Researcher: The target is the Hpt domain-containing protein from Phaeodactylibacter sp.

Target sequence: MPNLNQPFHDLQILAERVIKGDNFEVDLQIFEQFAGELRLWVLDNFEGYRIRQLARGIPEIEYSGKRGGLWGALGASGIRMYKQYQEREEVKGQIREIARIFDAIHRLISDETDDLV

Starting minibinder: SNPARELADLLRDLLENRPEEGRSFAEDLIDQAIDDIRDGIIEIVIDDDGNRVLRFEAPNTGDEVSVSINGVDFDDEDDLIALLLAALQADADQ

Backbone model:
Amino acid sequence: MPNLNQPFHDLQILAERVIKGDNFEVDLQIFEQFAGELRLWVLDNFEGYRIRQLARGIPEIEYSGKRGGLWGALGASGIRMYKQYQEREEVKGQIREIARIFDAIHRLISDETDDLV
Amino acid sequence: SNPARELADLLRDLLENRPEEGRSFAEDLIDQAIDDIRDGIIEIVIDDDGNRVLRFEAPNTGDEVSVSINGVDFDDEDDLIALLLAALQADADQ
Repeated sequence: MPNLNQPFHDLQILAERVIKGDNFEVDLQIFEQFAGELRLWVLDNFEGYRIRQLARGIPEIEYSGKRGGLWGALGASGIRMYKQYQEREEVKGQIREIARIFDAIHRLISDETDDLV
Repeated sequence: SNPARELADLLRDLLENRPEEGRSFAEDLIDQAIDDIRDGIIEIVIDDDGNRVLRFEAPNTGDEVSVSINGVDFDDEDDLIALLLAALQADADQ
């Protein structure tokens, strides 16, 4: 097996990109796809109860907003811009939680691999 | 009822009273304004005097708004936030 650490490190980098927010919608789509694939890979390759419990407990992200341009979207209410910002901040909180869960999975996988050697 | 004034007032209040959230919100708004520049909604032009200005149409009136960017340090977040507030205020004054 190639370096088992690489996918988990890559996920952390992708999470940091979403949190930074420069290309939020694009980075979120990339993160969701990668996290979903990594979760399935974990479930397909590891049978440990705690590893599988953590992987099944990874939350789904609910994001229906779309960031538009500021003046193009300002419309009738400046308060709407703040509510959209708050929604993006809530998603970032969910990203941090998912990253934490994958760190926990990564540690458990590393411990099992070390024990087998 | 003016959306630009409402937004500017909200951002000023956040910057004064909850500065970490206010700066975070400002960064989000600046990113959206950069999207507007990329999409041609905000233009960067040089006027007859050689001054660099941001130029856009106020959404509620259709009037052209120009805001000077002379002396703005685009690597300084405080300068960018001041520019954002100035642009919102110029829109609100239409």

Modeller: All structures and binding effects discussed here are computed, not measured.

Researcher: The first candidate has tyrosine in place of Asp31 and serine in place of Pro59. Binder Asp31 sits near the target's like-charged Asp22, and Pro59, in a loop, rests against the target's Trp71. What happens?

Modeller: It is predicted to bind far worse, so the starting design remains the template. The model cannot place it reliably on the target. Serine may loosen the loop beside that tryptophan, but the two effects cannot be separated.

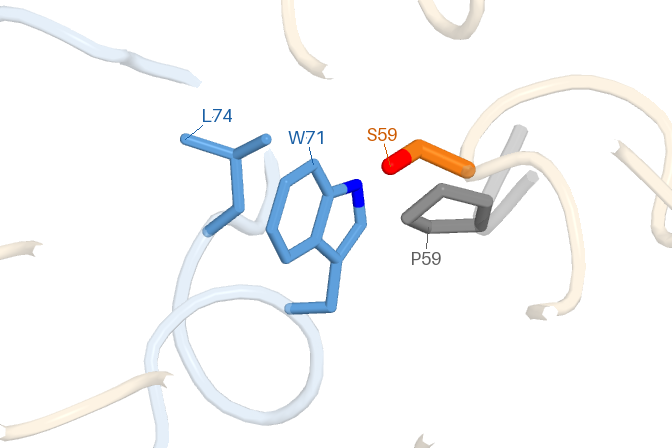
Serine in place of Pro59, overlaid on the template's pose near target Trp71 and Leu74, with the old side chain gray, the new one orange and target residues blue. Each close-up shows one of several predicted models, with close polar atoms joined by dashes; the text follows the consensus of the predictions, so the two can differ.

Researcher: What about alanine in place of Gln32 and phenylalanine in place of Asp91? Binder Gln32 lies along target Arg67, Gly69 and Leu70, sharing a backbone hydrogen bond with Leu70. Asp91 hydrogen-bonds to the target's Trp71.

Modeller: This underperforms in silico, with no dependable pose. Alanine offers less surface and phenylalanine cannot replace aspartate's hydrogen bond, so either could be responsible.

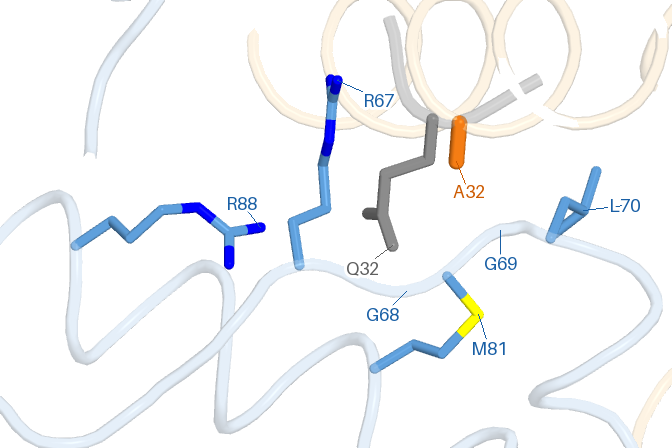
Alanine in place of Gln32, with target residues including Arg67, Gly69 and Leu70.

Researcher: Next come glycine in place of Pro3 and methionine in place of Leu29. Pro3, in the binder's first helix, meets the target loop from Leu74 to Ser77, while Leu29 touches target Leu70 and Met81.

Modeller: The modelled interaction gets weaker, and the arrangement is uncertain. Both new residues are more flexible, which may make the contact surface less well defined.

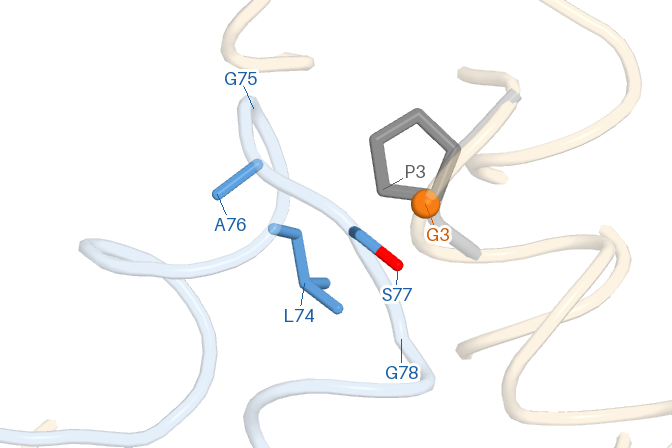
Glycine in place of Pro3, beside target residues Leu74 to Gly78.

Researcher: And tyrosine in place of both Glu6 and Asp31? Binder Glu6 contacts target Gly78 and Ile79 and hydrogen-bonds to the Gly78 backbone. Asp31 faces the target's Asp22.

Modeller: That scores far below the template, without a trustworthy pose. Glu6's carboxylate may suit the exposed backbone better than a bulky ring does, though that substitution is not isolated.

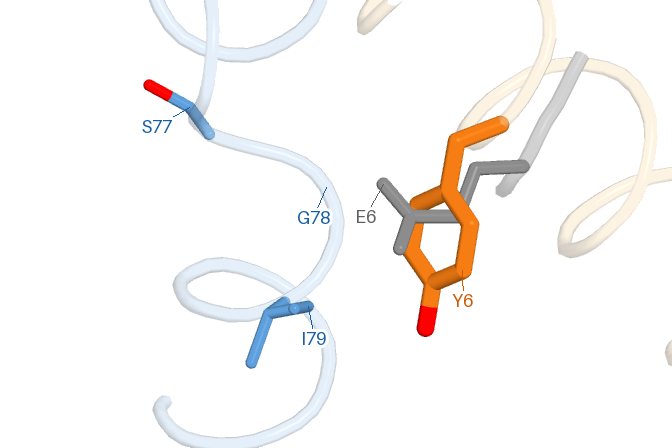
Tyrosine in place of Glu6, near target Ser77, Gly78 and Ile79.

Researcher: Suppose we have isoleucine in place of Phe25 and glutamine in place of Leu84. Binder Phe25 nestles against target Met81, Tyr82 and Tyr85, and Leu84 just grazes the target's Leu70.

Modeller: By the model, it is much less likely to bind, and no clear complex emerges. Isoleucine lacks a flat face for those tyrosines, and polar glutamine could disturb the binder's own packing.

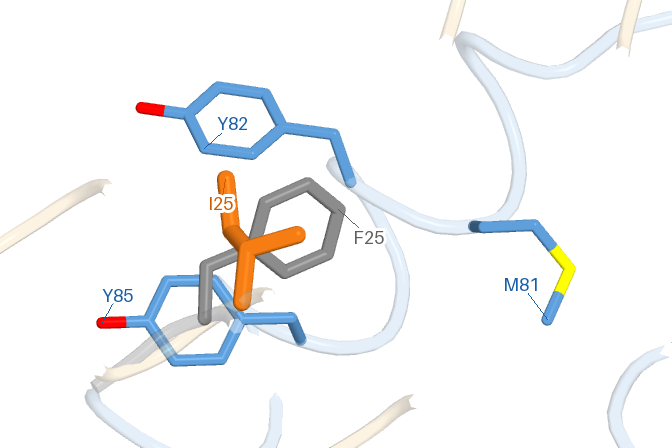
Isoleucine in place of Phe25, overlaid on the template's pose by target Met81, Tyr82 and Tyr85.

Researcher: How about methionine in place of Leu14 and phenylalanine in place of Glu21? Both original binder residues meet the target's Tyr82, the leucine through packing and the glutamate through a hydrogen bond.

Modeller: The candidate underperforms by a wide margin in silico, and its position is unresolved. Changing the nonpolar and polar partners of that tyrosine together may leave it poorly accommodated.

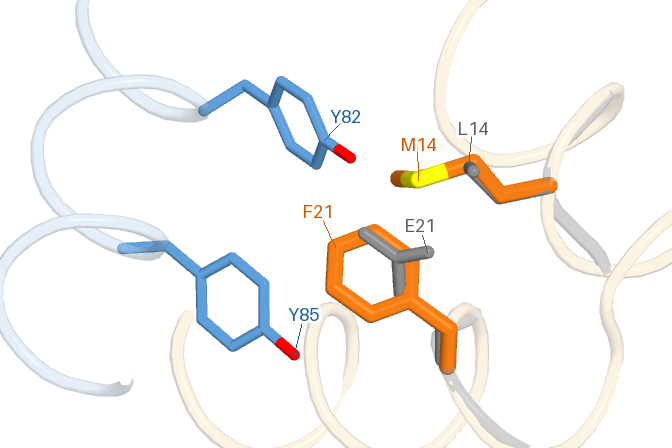
Phenylalanine in place of Glu21 and methionine in place of Leu14, overlaid on the template's pose near target Tyr82 and Tyr85.

Researcher: Now take glutamine in place of Glu27 and tyrosine in place of Asp31, both in the binder's second helix. Glu27 has no persistent target contact, and Asp31 is close to target Asp22.

Modeller: The modelled interaction gets much stronger, and this becomes the template. Binder Tyr31 lies against target Gly21 and Asp22, and binder Asp36 gains a hydrogen bond to the target's Gly72 backbone. Gln27 still makes no lasting contact. Trading charge repulsion for packing is a plausible reason, though losing Glu27's charge may help too. Since Tyr31 is compatible here, suspicion for its earlier setbacks shifts to the accompanying Ser59 and Tyr6.

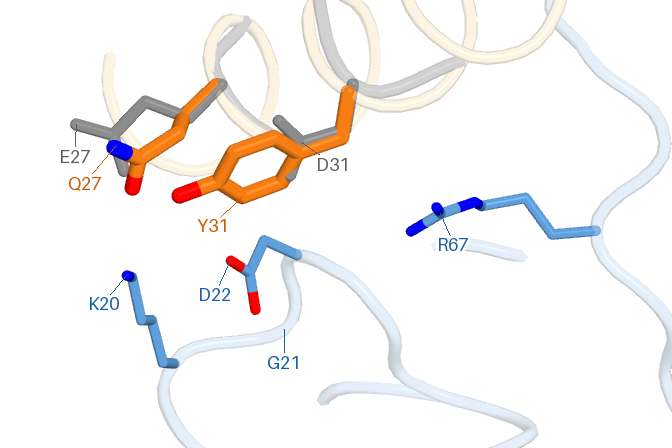
Tyrosine in place of Asp31 and glutamine in place of Glu27, with target Lys20, Gly21, Asp22 and Arg67.

Researcher: From there, what about aspartate in place of Tyr31 and glutamate in place of Asp36? Tyr31 covers target Gly21 and Asp22. Binder Asp36 touches the target loop and hydrogen-bonds to its backbone at Leu70, Trp71 and Gly72.

Modeller: Predicted binding is far worse, with no settled pose. The repulsion at position 31 presumably returns, and glutamate, despite keeping the charge, may be too long for those backbone bonds.

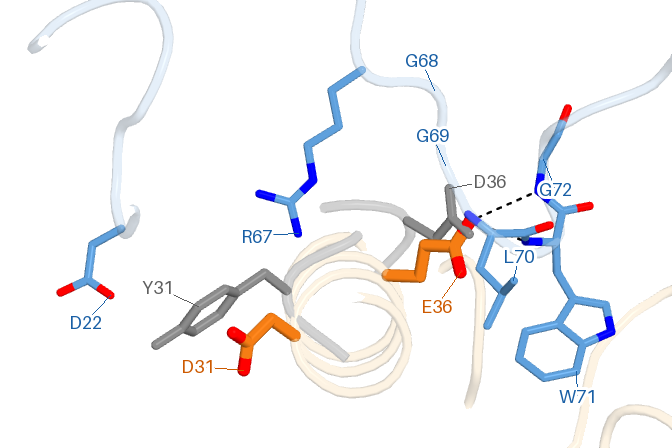
Glutamate in place of Asp36 and aspartate in place of Tyr31, with target Asp22 and Arg67 to Gly72.

Researcher: Consider isoleucine in place of Pro3 and valine in place of Ser24. Pro3 sits against target Leu74 to Ser77, while binder Ser24 touches and hydrogen-bonds to the target's Tyr85.

Modeller: This scores far below the template and cannot be positioned with confidence. Valine has no hydroxyl for that bond, and isoleucine, like glycine earlier, lacks the proline ring that may fit the target loop.

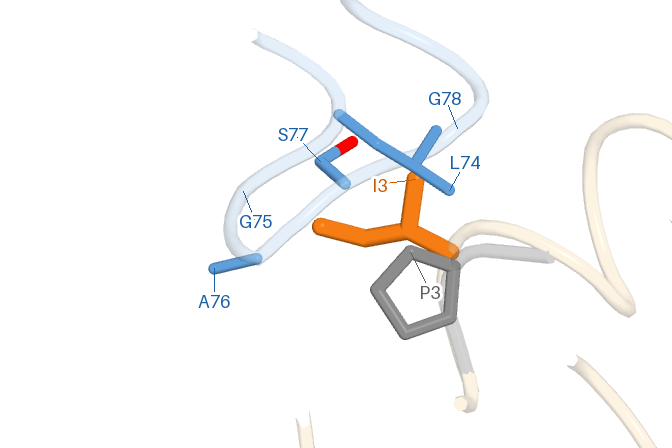
Isoleucine in place of Pro3, overlaid on the template's pose beside target Leu74 to Gly78.

Researcher: What of tyrosine in place of Asp28 and isoleucine in place of Phe56? Binder Asp28 touches target Tyr85 and forms a salt bridge with target Arg88. Phe56, on a binder strand, contacts the target's Trp71.

Modeller: It outperforms the template in silico and takes over that role. Tyr28 gives up the salt bridge but spreads across target Met81, Tyr85 and Arg88. Ile56 still meets the target's Trp71, though binder Pro59 no longer does. Binder Gln32 eases away from target Arg67 and gains hydrogen bonds to Arg88 and the Gly69 backbone. Broader coverage of the target helix may outweigh the lost charge pair, but Ile56 could share the credit.

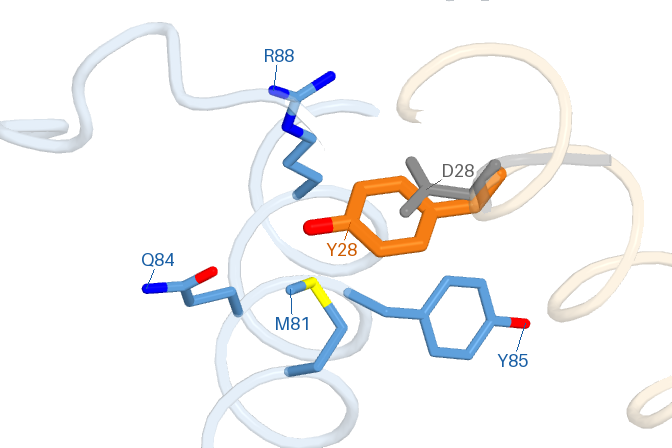
Tyrosine in place of Asp28, with target Met81, Gln84, Tyr85 and Arg88.

Researcher: Then threonine in place of Leu14 and methionine in place of Phe25? Leu14 leans on target Tyr82, and Phe25 on target Tyr82 and Tyr85.

Modeller: Binding becomes far less likely, by the model, and the pose is unclear. As with the earlier substitutions at these positions, the replacements may match the tyrosines' shape less well, although each is tested only in a pair.

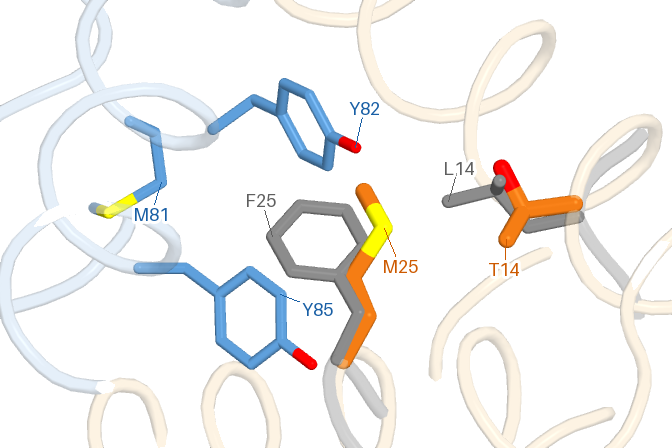
Methionine in place of Phe25 and threonine in place of Leu14, near target Met81, Tyr82 and Tyr85.

Researcher: Another has methionine in place of Leu29 and aspartate in place of Tyr31. Leu29 touches target Leu70, and Tyr31 target Gly21 and Asp22.

Modeller: The modelled interaction gets much weaker. Met29 still reaches the target's Leu70, but Asp31 leaves Gly21 and Asp22 and only brushes target Arg88. Binder Gln32 loses its hydrogen bonds to target Gly69 and Arg88, and binder Asp39 its salt bridge to target Arg67. Losing the ring at 31 is the likelier cause, though methionine may contribute.

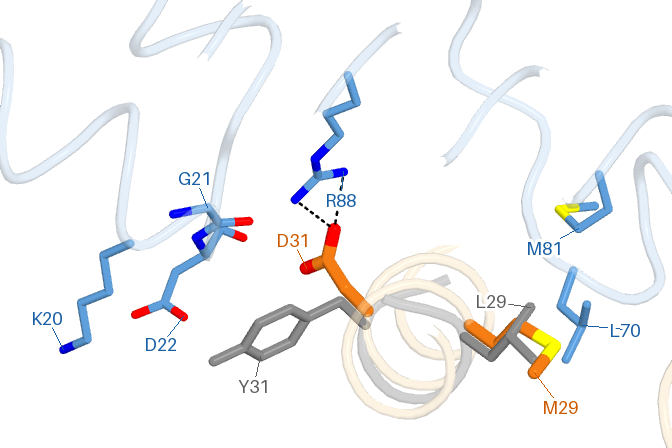
Aspartate in place of Tyr31 and methionine in place of Leu29, with target residues including Gly21, Asp22, Leu70 and Arg88.

Researcher: What happens with tyrosine in place of Phe25 and glutamate in place of Asp35? Phe25 adjoins target Tyr82 and Tyr85, and binder Asp35 forms a salt bridge with target Arg67.

Modeller: It is predicted to bind far worse, with no reliable placement. Both changes are conservative, yet an added hydroxyl could crowd the tyrosines, and a longer acid could shift the charge pair.

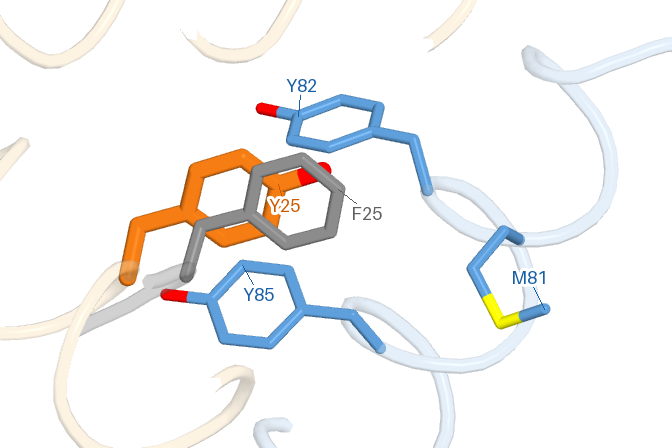
Tyrosine in place of Phe25, overlaid on the template's pose near target Met81, Tyr82 and Tyr85.

Researcher: And aspartate in place of both Tyr28 and Tyr31? The first covers target Met81, Tyr85 and Arg88, the second target Gly21 and Asp22.

Modeller: That underperforms heavily in silico and yields no convincing pose. Gln27 and Ile56 are still present, so the tyrosines appear to matter as a pair, probably for the surface they cover.

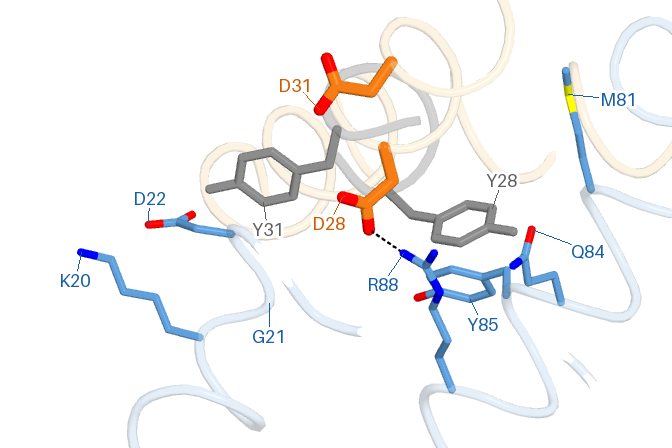
Aspartate in place of Tyr28 and Tyr31, with target residues including Gly21, Asp22, Met81, Tyr85 and Arg88.

Researcher: How does leucine in place of Ala4 fare with glutamate in place of Asp35? Binder Ala4 scarcely reaches target Leu74, and Asp35 pairs with target Arg67.

Modeller: It scores below the template. Leu4 reaches the target's Trp71, but binder Pro3 loses target Leu74, Gly75 and Ala76. Glu35 keeps the salt bridge and hydrogen-bonds to the target's Gly69 backbone, while approaching the like-charged target Glu25. That repulsion or the displaced proline may outweigh the new contacts.

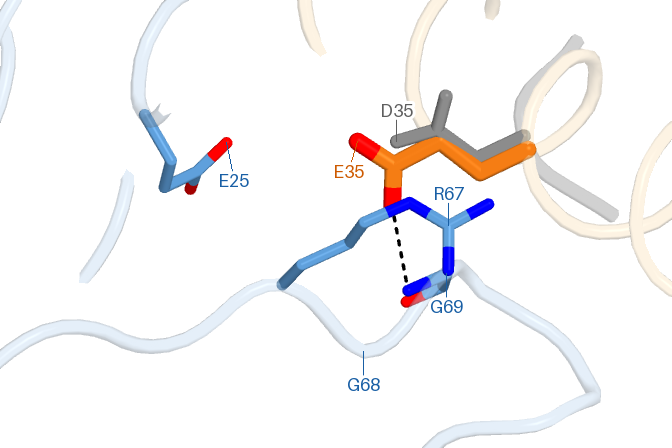
Glutamate in place of Asp35, with target Glu25, Arg67, Gly68 and Gly69.

Researcher: What about tryptophan in place of Tyr28, with glutamate in place of Asp35? Tyr28 rests on target Met81, Tyr85 and Arg88, and Asp35 on target Arg67.

Modeller: The model makes it far less likely to bind. Trp28 adds target Gln84 to those contacts, but binder Tyr31 loses target Gly21 and Asp22, and binder Leu29 loses target Leu70. Glu35 bonds to the target's Gly69 backbone and gives up the salt bridge. The larger ring may push the binder's helix out of position, although every candidate with Glu35 has also fallen short.

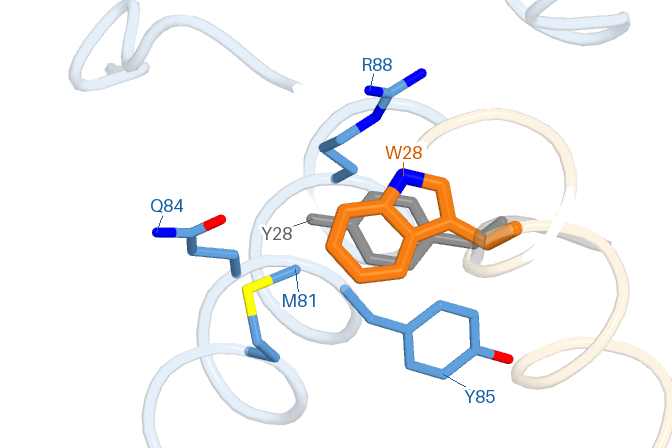
Tryptophan in place of Tyr28, with target Met81, Gln84, Tyr85 and Arg88.

Researcher: Take tryptophan in place of Tyr31 and leucine in place of Ala33. Tyr31 meets target Gly21 and Asp22, and binder Ala33 sits against target Leu70.

Modeller: The modelled interaction gets weaker. Trp31 keeps only the target's Asp22, and Leu33 merely skims target Leu70 and Trp71. Binder Leu29 loses that Leu70 contact, while Gln32 and Asp36 lose their bonds to the target backbone at Gly69 and Gly72, respectively. Extra bulk may hold the helix away from the target loop.

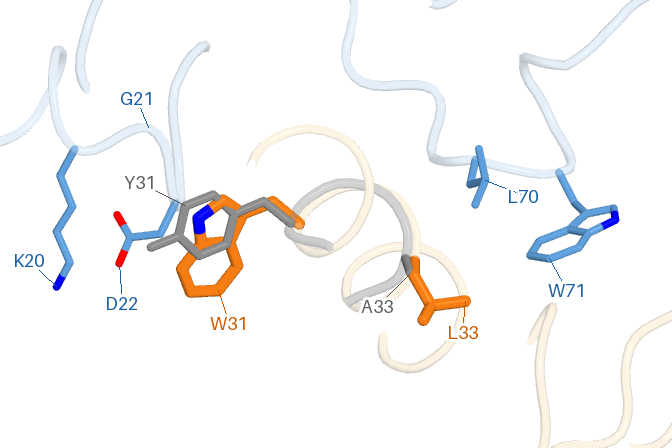
Tryptophan in place of Tyr31 and leucine in place of Ala33, with target Lys20, Gly21, Asp22, Leu70 and Trp71.

Researcher: And lysine in place of Leu29 with alanine in place of Asp35? Leu29 contacts target Leu70, and Asp35 makes the salt bridge to target Arg67.

Modeller: It is predicted to bind far worse, and the pose is undetermined. Lysine brings charge to a nonpolar contact and alanine cannot pair with arginine, so either could hurt.

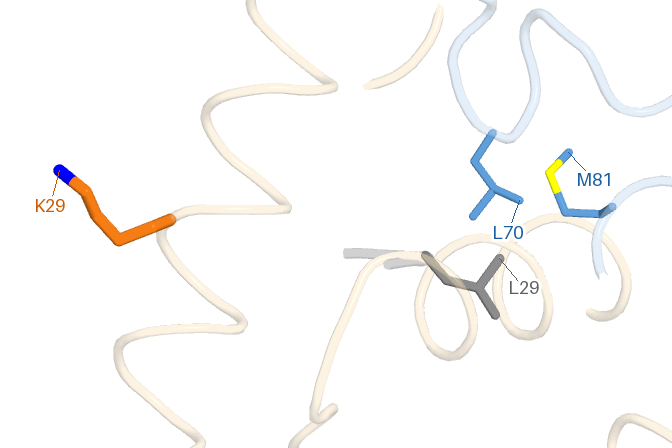
Lysine in place of Leu29, overlaid on the template's pose near target Leu70 and Met81.

Researcher: Which design comes out best overall?

Modeller: The template carrying Gln27, Tyr28, Tyr31 and Ile56. It is predicted to bind far better than the starting design, and its interface is modelled with confidence.

Final sequence: SNPARELADLLRDLLENRPEEGRSFAQYLIYQAIDDIRDGIIEIVIDDDGNRVLRIEAPNTGDEVSVSINGVDFDDEDDLIALLLAALQADADQ

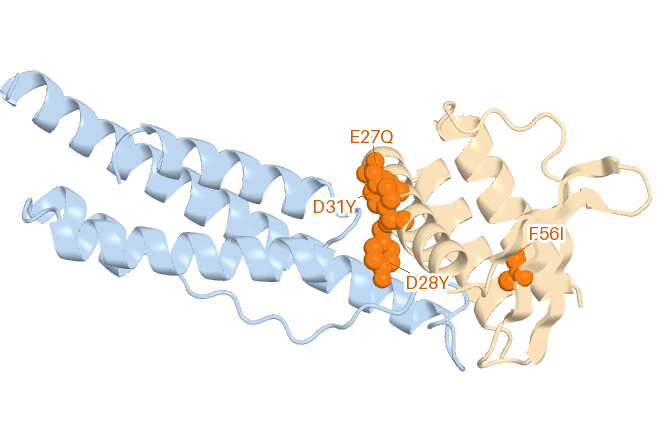
The final complex, with the target pale blue, the binder pale orange and side chains that differ from the start as orange spheres.

Researcher: What does this target want from a binder?

Modeller: The predictions favor tyrosine at binder position 28, over target Met81, Tyr85 and Arg88, and at 31, against target Gly21 and Asp22. Around the target's Tyr82 and Tyr85, they favor keeping nonpolar Leu14 and Phe25, with Glu21 and Ser24 for hydrogen bonds.

Along the target loop, binder Gln32 and Asp36 bond to the backbone, Asp35 and Asp39 pair with target Arg67, and Leu29 and small Ala33 meet target Leu70. The target's Trp71 sits among nonpolar binder residues, including Ile42, Ile56 and Leu88, with Asp91 as a polar partner. Binder Pro3 and Glu6 hold the target stretch from Leu74 to Gly78.

The predictions disfavor acids facing target Asp22 or Glu25, longer acids at binder positions 35 and 36, tryptophan at 28 or 31, and replacing Pro3, Leu29 or Phe25. Because substitutions come in pairs, each single-position preference remains an inference.